The target is a type II toxin-antitoxin system toxin of the RelE/ParE family, from bacteria: MKVTLHPAAEQDVHEAAAFYEREGSPIVAARFVAEFKRLAALLLEHPDIGSPRSNGQRGFAMSVFPYTVVYRVIADEVRILVVKHDSKRPGFGGRRA

The starting binder is a nanobody, numbered sequentially along its chain: QVQLQESGGGLVQPGGSLRLSCAASGFTVGDAIMSWVRQAPGEGREWVSVIYANTDDTYYVDSVKGRFTIARDNVKNTLYLLMDSLKSDDTAVYYCAKTPLYFGEGGGVYWGQGTQVTVSS

Co-folded model of the target and the binder:
Amino acid sequence: MKVTLHPAAEQDVHEAAAFYEREGSPIVAARFVAEFKRLAALLLEHPDIGSPRSNGQRGFAMSVFPYTVVYRVIADEVRILVVKHDSKRPGFGGRRA
Amino acid sequence: QVQLQESGGGLVQPGGSLRLSCAASGFTVGDAIMSWVRQAPGEGREWVSVIYANTDDTYYVDSVKGRFTIARDNVKNTLYLLMDSLKSDDTAVYYCAKTPLYFGEGGGVYWGQGTQVTVSS
Repeated sequence: MKVTLHPAAEQDVHEAAAFYEREGSPIVAARFVAEFKRLAALLLEHPDIGSPRSNGQRGFAMSVFPYTVVYRVIADEVRILVVKHDSKRPGFGGRRA
Repeated sequence: QVQLQESGGGLVQPGGSLRLSCAASGFTVGDAIMSWVRQAPGEGREWVSVIYANTDDTYYVDSVKGRFTIARDNVKNTLYLLMDSLKSDDTAVYYCAKTPLYFGEGGGVYWGQGTQVTVSS
């Protein structure tokens, strides 16, 4: 079992971290990245922990930030497709594979 | 119209204690990422403590761990910094800050005007 990120999901994480850093909150930016890494490791260990969504995807909310990680389990891979804050539309990034 | 107003600063002797308050309006402190940030003359800003939204999760800079406590009162909509065992190195202007939870929330980081803490013999 391995965890991978869609390139757009990598950009989602980068944009969120850059937002916190640019706004003068470097401690918050570091915490966001650490929380995302912890969540990715959790999904690798427990791929079924997220709530089912359409198209065989699952969602799991970050505990400290208002962001949701959308992922899919394909054979032995957990693929992270979207990292979105809760103000994005529910279908944001839904066509990512 | 987010507003933050700090109070509770003053002159204290080394070893003394102070409680800083940050009265907030325009948002609920429990729903925000809140920070205490200090700046001594001629120095950069230092994030002293952070409390995260909707959780008990906190951050403290190493130099204040075990001496300072960040807390909030959602009924009074107020953020606190309880400072014990104060040292001369704690002398600074202390700012309350609100960090937006996500990109597009608007406004960026909101700062109060600061409250002076002076620790001097």

The site combines a largely helical stretch of the target, around Phe19 to Arg31, with loop and strand residues Val64 to Tyr67 and His85. The binder's framework and its CDR1 and CDR2 loops gather around target Ile27 and Val28, while CDR3 reaches across target Phe19 toward His85. All structures and changes in binding described here are computed, not measured.

## Mutant 1: Y102D

The binder bearing Y102D is predicted to engage the target far less tightly than the starting design. In CDR3, Tyr102 rests against target Pro66, Tyr67 and His85. The mutant has no reliable pose, but a short, charged side chain is probably costly to bury among these rings.

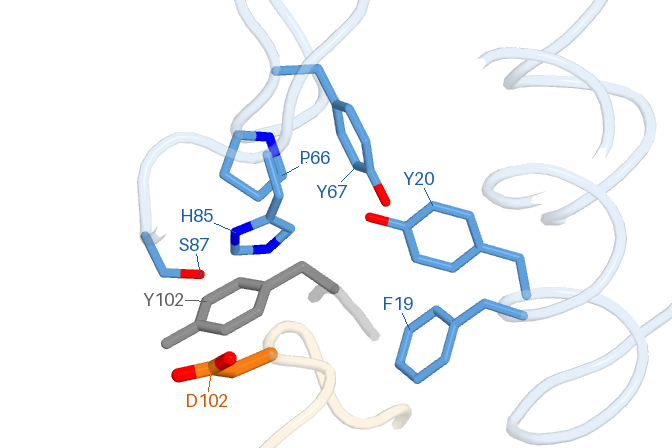
Y102D near target Pro66, Tyr67 and His85, with the old side chain gray, the new one orange and target residues blue. In every panel, a dashed line is a polar contact in that particular model; a bond that most other predictions lack is treated as absent in the text.

## Mutant 2: Y52K and Y102F

Modelling suggests that Y52K with Y102F greatly loosens binding relative to the start. Tyr52, in CDR2, lies against target Val28, Arg31, Val64 and Phe65. Lysine would bring positive charge near that arginine, while phenylalanine removes the hydroxyl at binder position 102. The complex is uncertain, and the two effects cannot be separated.

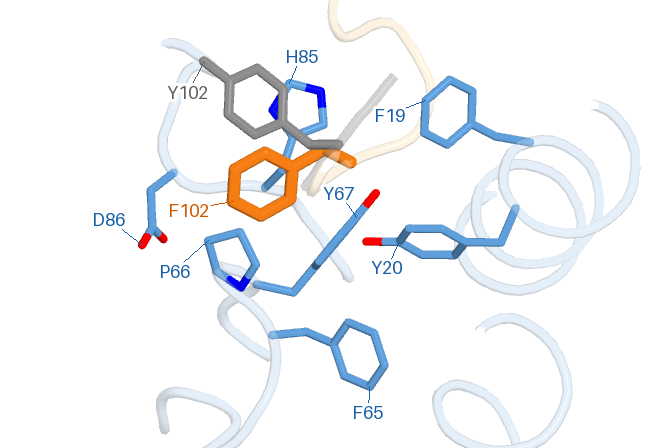
Y102F, laid onto the earlier design's pose, near target Pro66, Tyr67 and His85.

## Mutant 3: Y52F and G108Q

Y52F with G108Q is predicted to weaken binding sharply against the start. Binder position 52 keeps its ring but loses its hydroxyl, and CDR3 Gly108, which only grazes target Glu23, gains a polar side chain that may restrict the loop. No dependable pose emerges to show which matters.

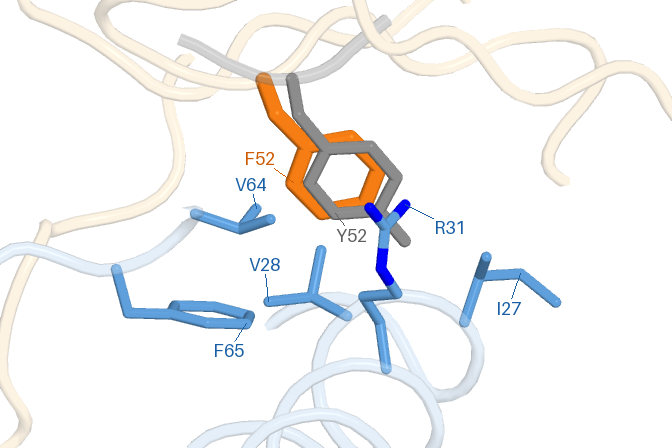
Y52F beside target Val28, Arg31, Val64 and Phe65.

## Mutant 4: Y52V

With Y52V introduced, predicted affinity falls far below that of the start. The mutant cannot be placed with confidence, but valine is probably unable to span target Val28, Arg31, Val64 and Phe65 as the broad tyrosine ring does.

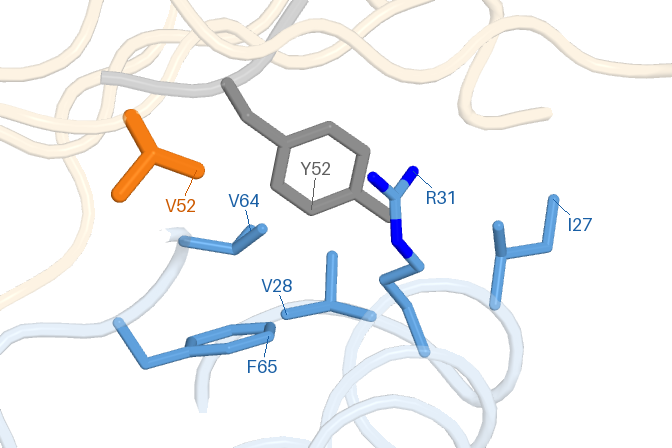
Y52V facing target Val28, Arg31, Val64 and Phe65.

## Mutant 5: I33Y and T99N

For I33Y with T99N, computed binding deteriorates greatly, so the start remains the best design so far. CDR1 Ile33 touches target Val28 and Phe65, while CDR3 Thr99 meets target Tyr20 and hydrogen-bonds to Ser25. Crowding by tyrosine or the polarity of asparagine could be responsible, though there is no trustworthy pose to consult.

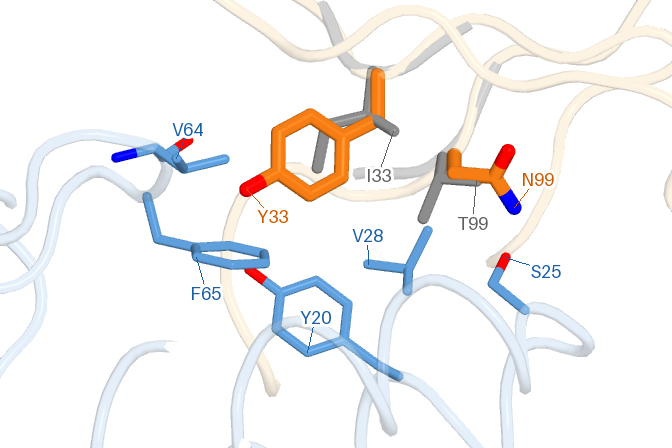
I33Y and T99N, laid onto the earlier design's pose, near target Tyr20, Ser25, Val28 and Phe65.

## Mutant 6: D57S and F103P

Relative to the start, D57S with F103P makes the predicted interaction stronger. In CDR2, serine replaces a salt bridge to target Arg31 with a hydrogen bond. In CDR3, proline still touches target Phe19 but loses the backbone hydrogen bond to His85, and binder Ile33 leaves target Phe65. These contacts do not explain the gain, although proline may usefully stiffen the loop. Both edits are carried forward.

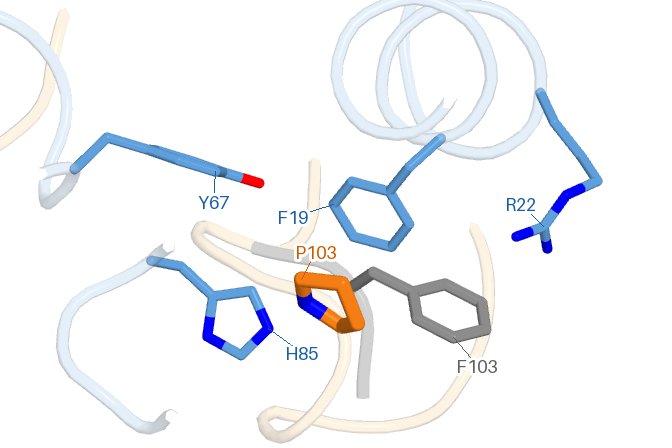
F103P near target Phe19, Tyr67 and His85.

## Mutant 7: P103M and V109T

The binder bearing P103M and V109T is expected to hold the target more tightly than the best design so far, mutant 6. The long, flexible Met103 reaches target Glu15 as well as Phe19. Further along CDR3, Val109 only leans on target Glu23, whereas Thr109 hydrogen-bonds to its backbone and side chain. Wider packing and a polar partner for the glutamate may both help, and the pair is kept.

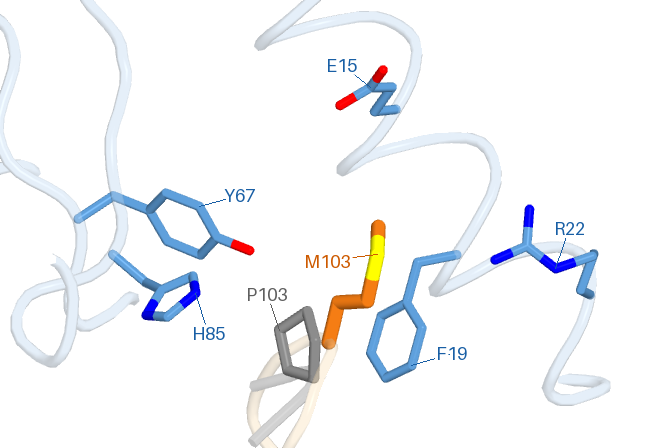
P103M near target Glu15, Phe19 and His85.

## Mutant 8: Y102L

The modelled complex suggests that Y102L loosens binding compared with mutant 7. There, binder Tyr102 contacts target Tyr67, His85 and Ser87, while leucine meets Pro66 and His85. Leucine may fit this surface less well in shape, and tyrosine stays.

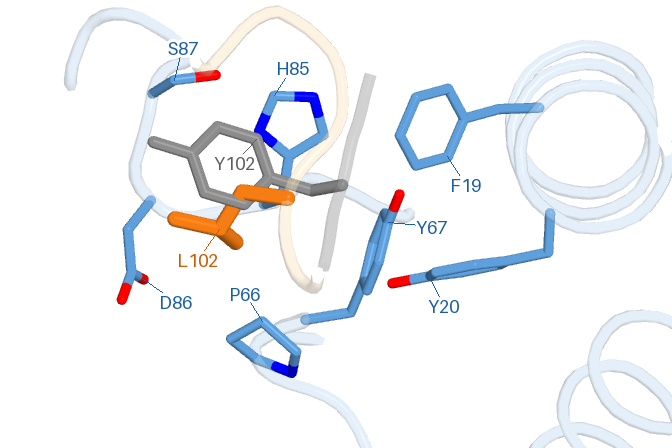
Y102L among target Pro66, Tyr67, His85 and Ser87.

## Mutant 9: I33M

I33M is predicted to weaken binding relative to mutant 7. Methionine keeps the contact with target Val28 and adds Phe65, but binder Trp47 loses target Pro26 and Ile27, and binder Val50 also loses Ile27. The longer side chain seems to shift the binder, so that a local gain costs packing elsewhere.

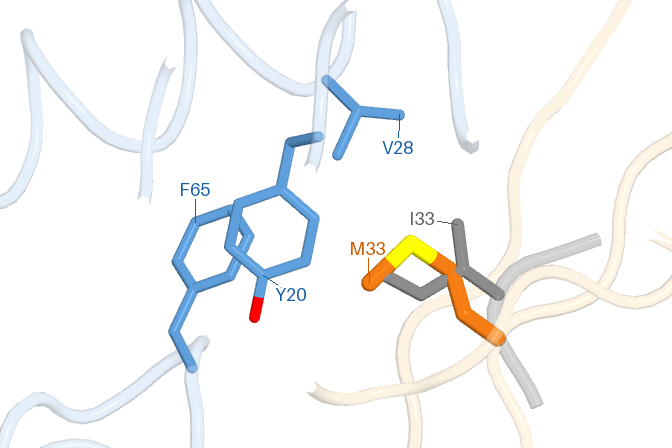
I33M beside target Tyr20, Val28 and Phe65.

## Mutant 10: Y52F and M103P

With Y52F and M103P introduced, computed affinity falls below that of mutant 7. Binder Phe52 retains the tyrosine's packing partners, while Pro103 keeps target Phe19 and exchanges Glu15 for His85. Either the missing hydroxyl or the shorter reach of proline could account for the decline.

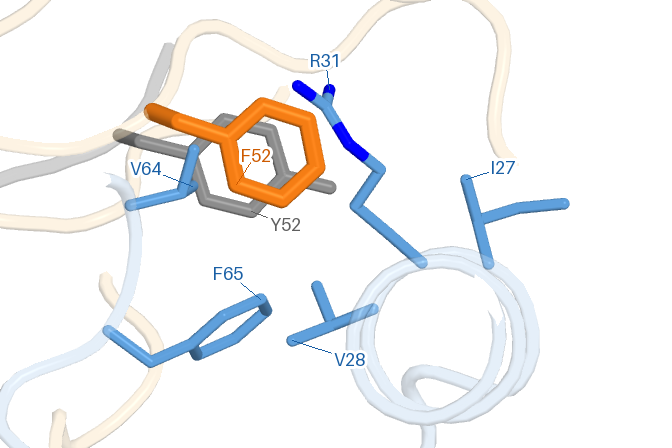
Y52F with target Ile27, Val28, Arg31, Val64 and Phe65.

## Mutant 11: T109S

For T109S, predicted binding stays about the same as in mutant 7. Serine loses a hydrogen bond to the side chain of target Glu23 but preserves those involving either residue's backbone. The lost bond and the threonine methyl group apparently contribute little. The binder keeps Thr109.

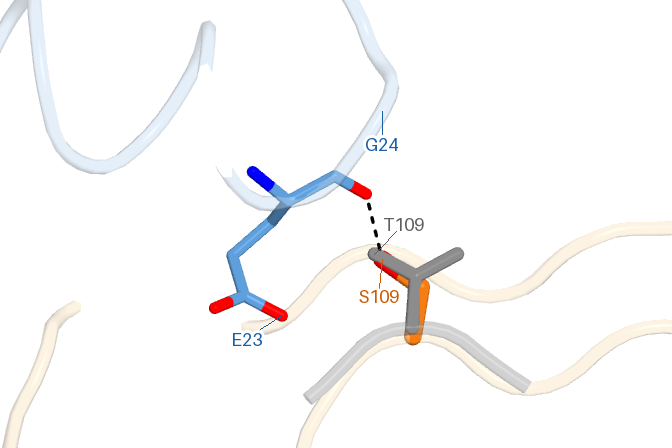
T109S next to target Glu23 and Gly24.

## Mutant 12: T99L

Relative to mutant 7, T99L makes the modelled interaction stronger. Binder Thr99 by now only brushes target Tyr20, Glu23 and Ser25, whereas leucine settles against Gly24. Glycine leaves its backbone exposed, and a larger nonpolar side chain plausibly covers it better.

The surroundings adjust too. Binder Pro100 gains contact with target Gly24 as Trp47 loses it, and the Met103 backbone bonds to target Tyr67. Binder Thr109 trades some of its bonding to target Glu23 for a link between their backbones. This mutant becomes the best design so far.

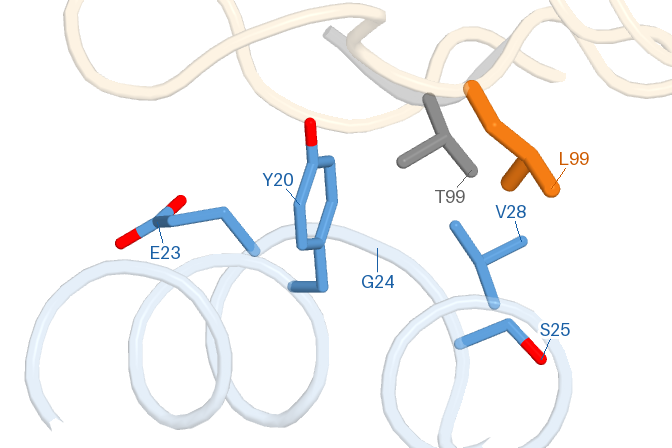
T99L near target Tyr20, Glu23, Gly24 and Ser25.

## Mutant 13: P100V

The binder bearing P100V is predicted to engage the target far less tightly than mutant 12. In CDR3, valine keeps proline's contacts with target Phe19 and Glu23 but cedes Gly24 to binder Trp47. Binder Tyr102 and Met103 both lose target Tyr67, and Thr109 loses its backbone-to-backbone bond with target Glu23. Such scattered losses suggest that proline's ring holds the loop in shape.

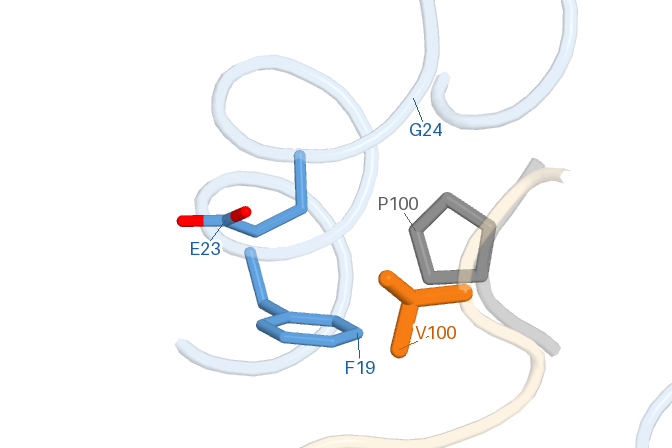
P100V beside target Phe19, Glu23 and Gly24.

## Mutant 14: Y102G

The modelled complex indicates that Y102G loosens binding versus mutant 12. Binder Tyr102 lies against target Pro66, Tyr67 and His85, while glycine makes only glancing contacts. The backbone bond from binder Met103 to target His85 also disappears, perhaps because the loop becomes more mobile.

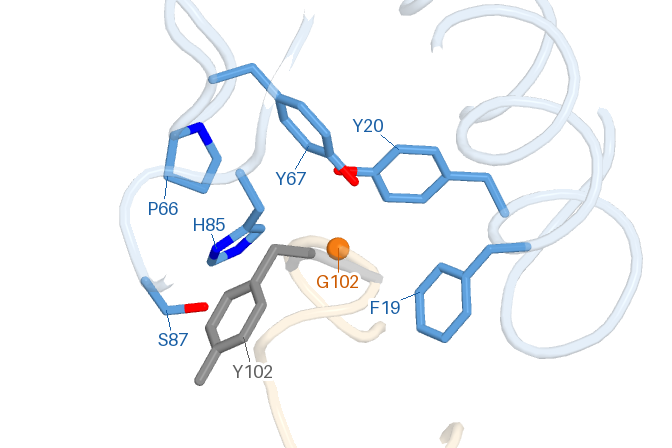
Y102G near target Phe19, Tyr20, Tyr67 and His85.

## Mutant 15: Y102V

Y102V is predicted to leave binding about level with mutant 12, which remains the best design so far. Valine touches target Pro66 and His85 without reaching Tyr67, and binder Met103 gains target Ala16. A ring thus seems dispensable here. Leucine meets the same partners yet fares worse in an earlier background, so valine's compact, branched shape may matter.

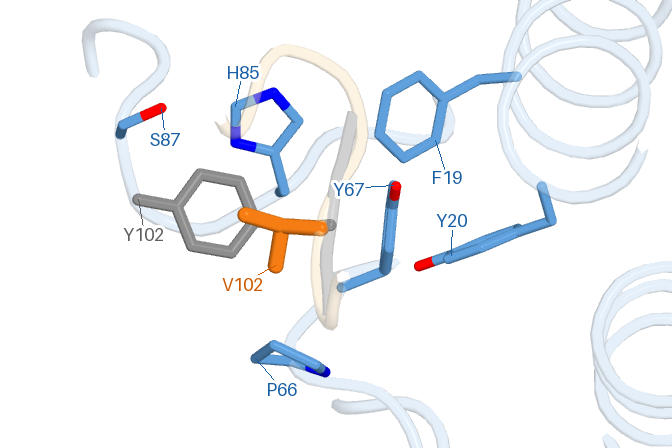
Y102V facing target Pro66, Tyr67 and His85.

## Mutant 16: Y52L

With Y52L introduced, expected affinity drops far below that of mutant 12, and the binder finds no convincing pose. Like valine, leucine is hydrophobic but lacks a flat ring and a hydroxyl. Hydrophobicity alone appears insufficient between target Val28, Arg31, Val64 and Phe65.

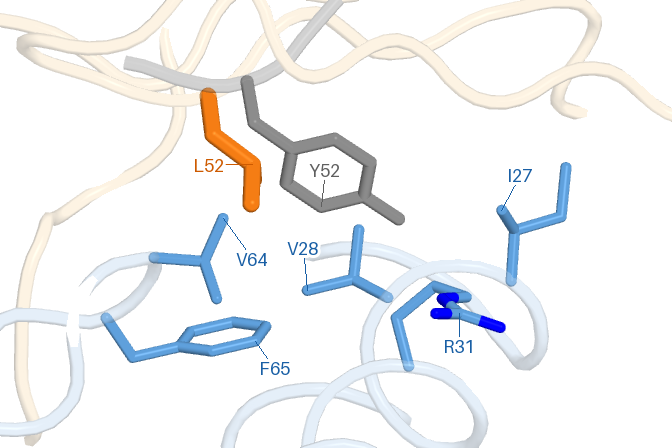
Y52L among target Val28, Arg31, Val64 and Phe65.

## Mutant 17: L99Q and M103G

For L99Q with M103G, computed binding deteriorates sharply from mutant 12. Glutamine exchanges packing against target Gly24 for a hydrogen bond to Ser25. Glycine scarcely reaches target Phe19 and gives up Glu15 and the backbone bonds to Tyr67 and His85. Binder Tyr102 also loses target Tyr67. The new polar contact apparently cannot repay these losses, though neither edit is tested alone.

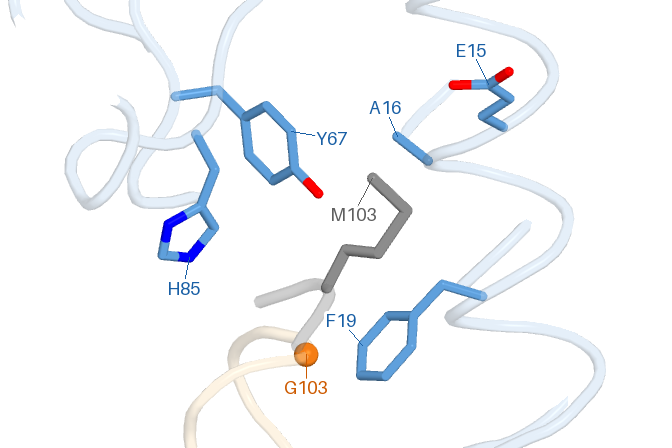
M103G near target Glu15, Phe19, Tyr67 and His85.

## Mutant 18: G104L

Relative to mutant 12, G104L makes the predicted interaction weaker. CDR3 Gly104 only skims target Phe19, and leucine does little more at Ser87. Meanwhile binder Tyr102 and Met103 lose target Tyr67, and Met103 also loses target Glu15. Glycine probably permits a loop shape that positions its neighbours.

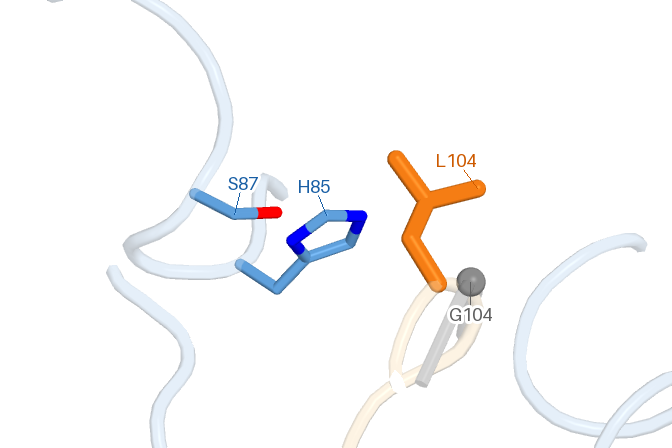
G104L near target His85 and Ser87.

## The resulting design

The best design overall is mutant 12, which differs from the start by D57S, T99L, F103M and V109T and is predicted to bind far more strongly, with a confidently modelled interface: QVQLQESGGGLVQPGGSLRLSCAASGFTVGDAIMSWVRQAPGEGREWVSVIYANTDSTYYVDSVKGRFTIARDNVKNTLYLLMDSLKSDDTAVYYCAKLPLYMGEGGGTYWGQGTQVTVSS

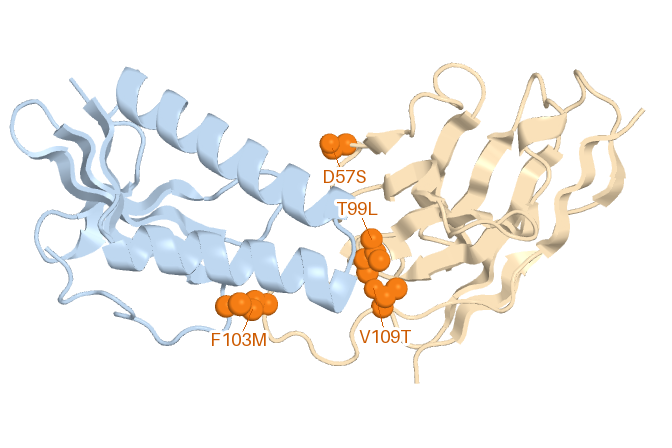
The whole final complex, with the target pale blue, the binder pale orange and the side chains changed by D57S, T99L, F103M and V109T as orange spheres.

The predictions favor a binder that covers both parts of this site. On one side, binder Tyr52 spans target Val28, Arg31, Val64 and Phe65, and every mutant that replaces it fares worse. Binder Ile33 supports it at target Val28, while Trp47, Val50 and Tyr59 of the binder surround target Ile27. Neutral Ser57 serves as a partner for target Arg31, though it is tested only in a pair.

On the other side, the predictions favor nonpolar Leu99 over target Gly24, with Pro100 and Gly104 apparently shaping CDR3 and Leu101 bonding through its backbone to target Tyr20. Binder position 102 accepts tyrosine or valine against target Pro66 and His85. Methionine at 103, over target Glu15 and Phe19, is favored together with threonine or serine at 109, beside target Glu23. The choices to avoid in the binder are aliphatic replacements at 52, a longer side chain at 33, aspartate, glycine or leucine at 102, and edits at 100 or 104 that draw CDR3 away from target Tyr67.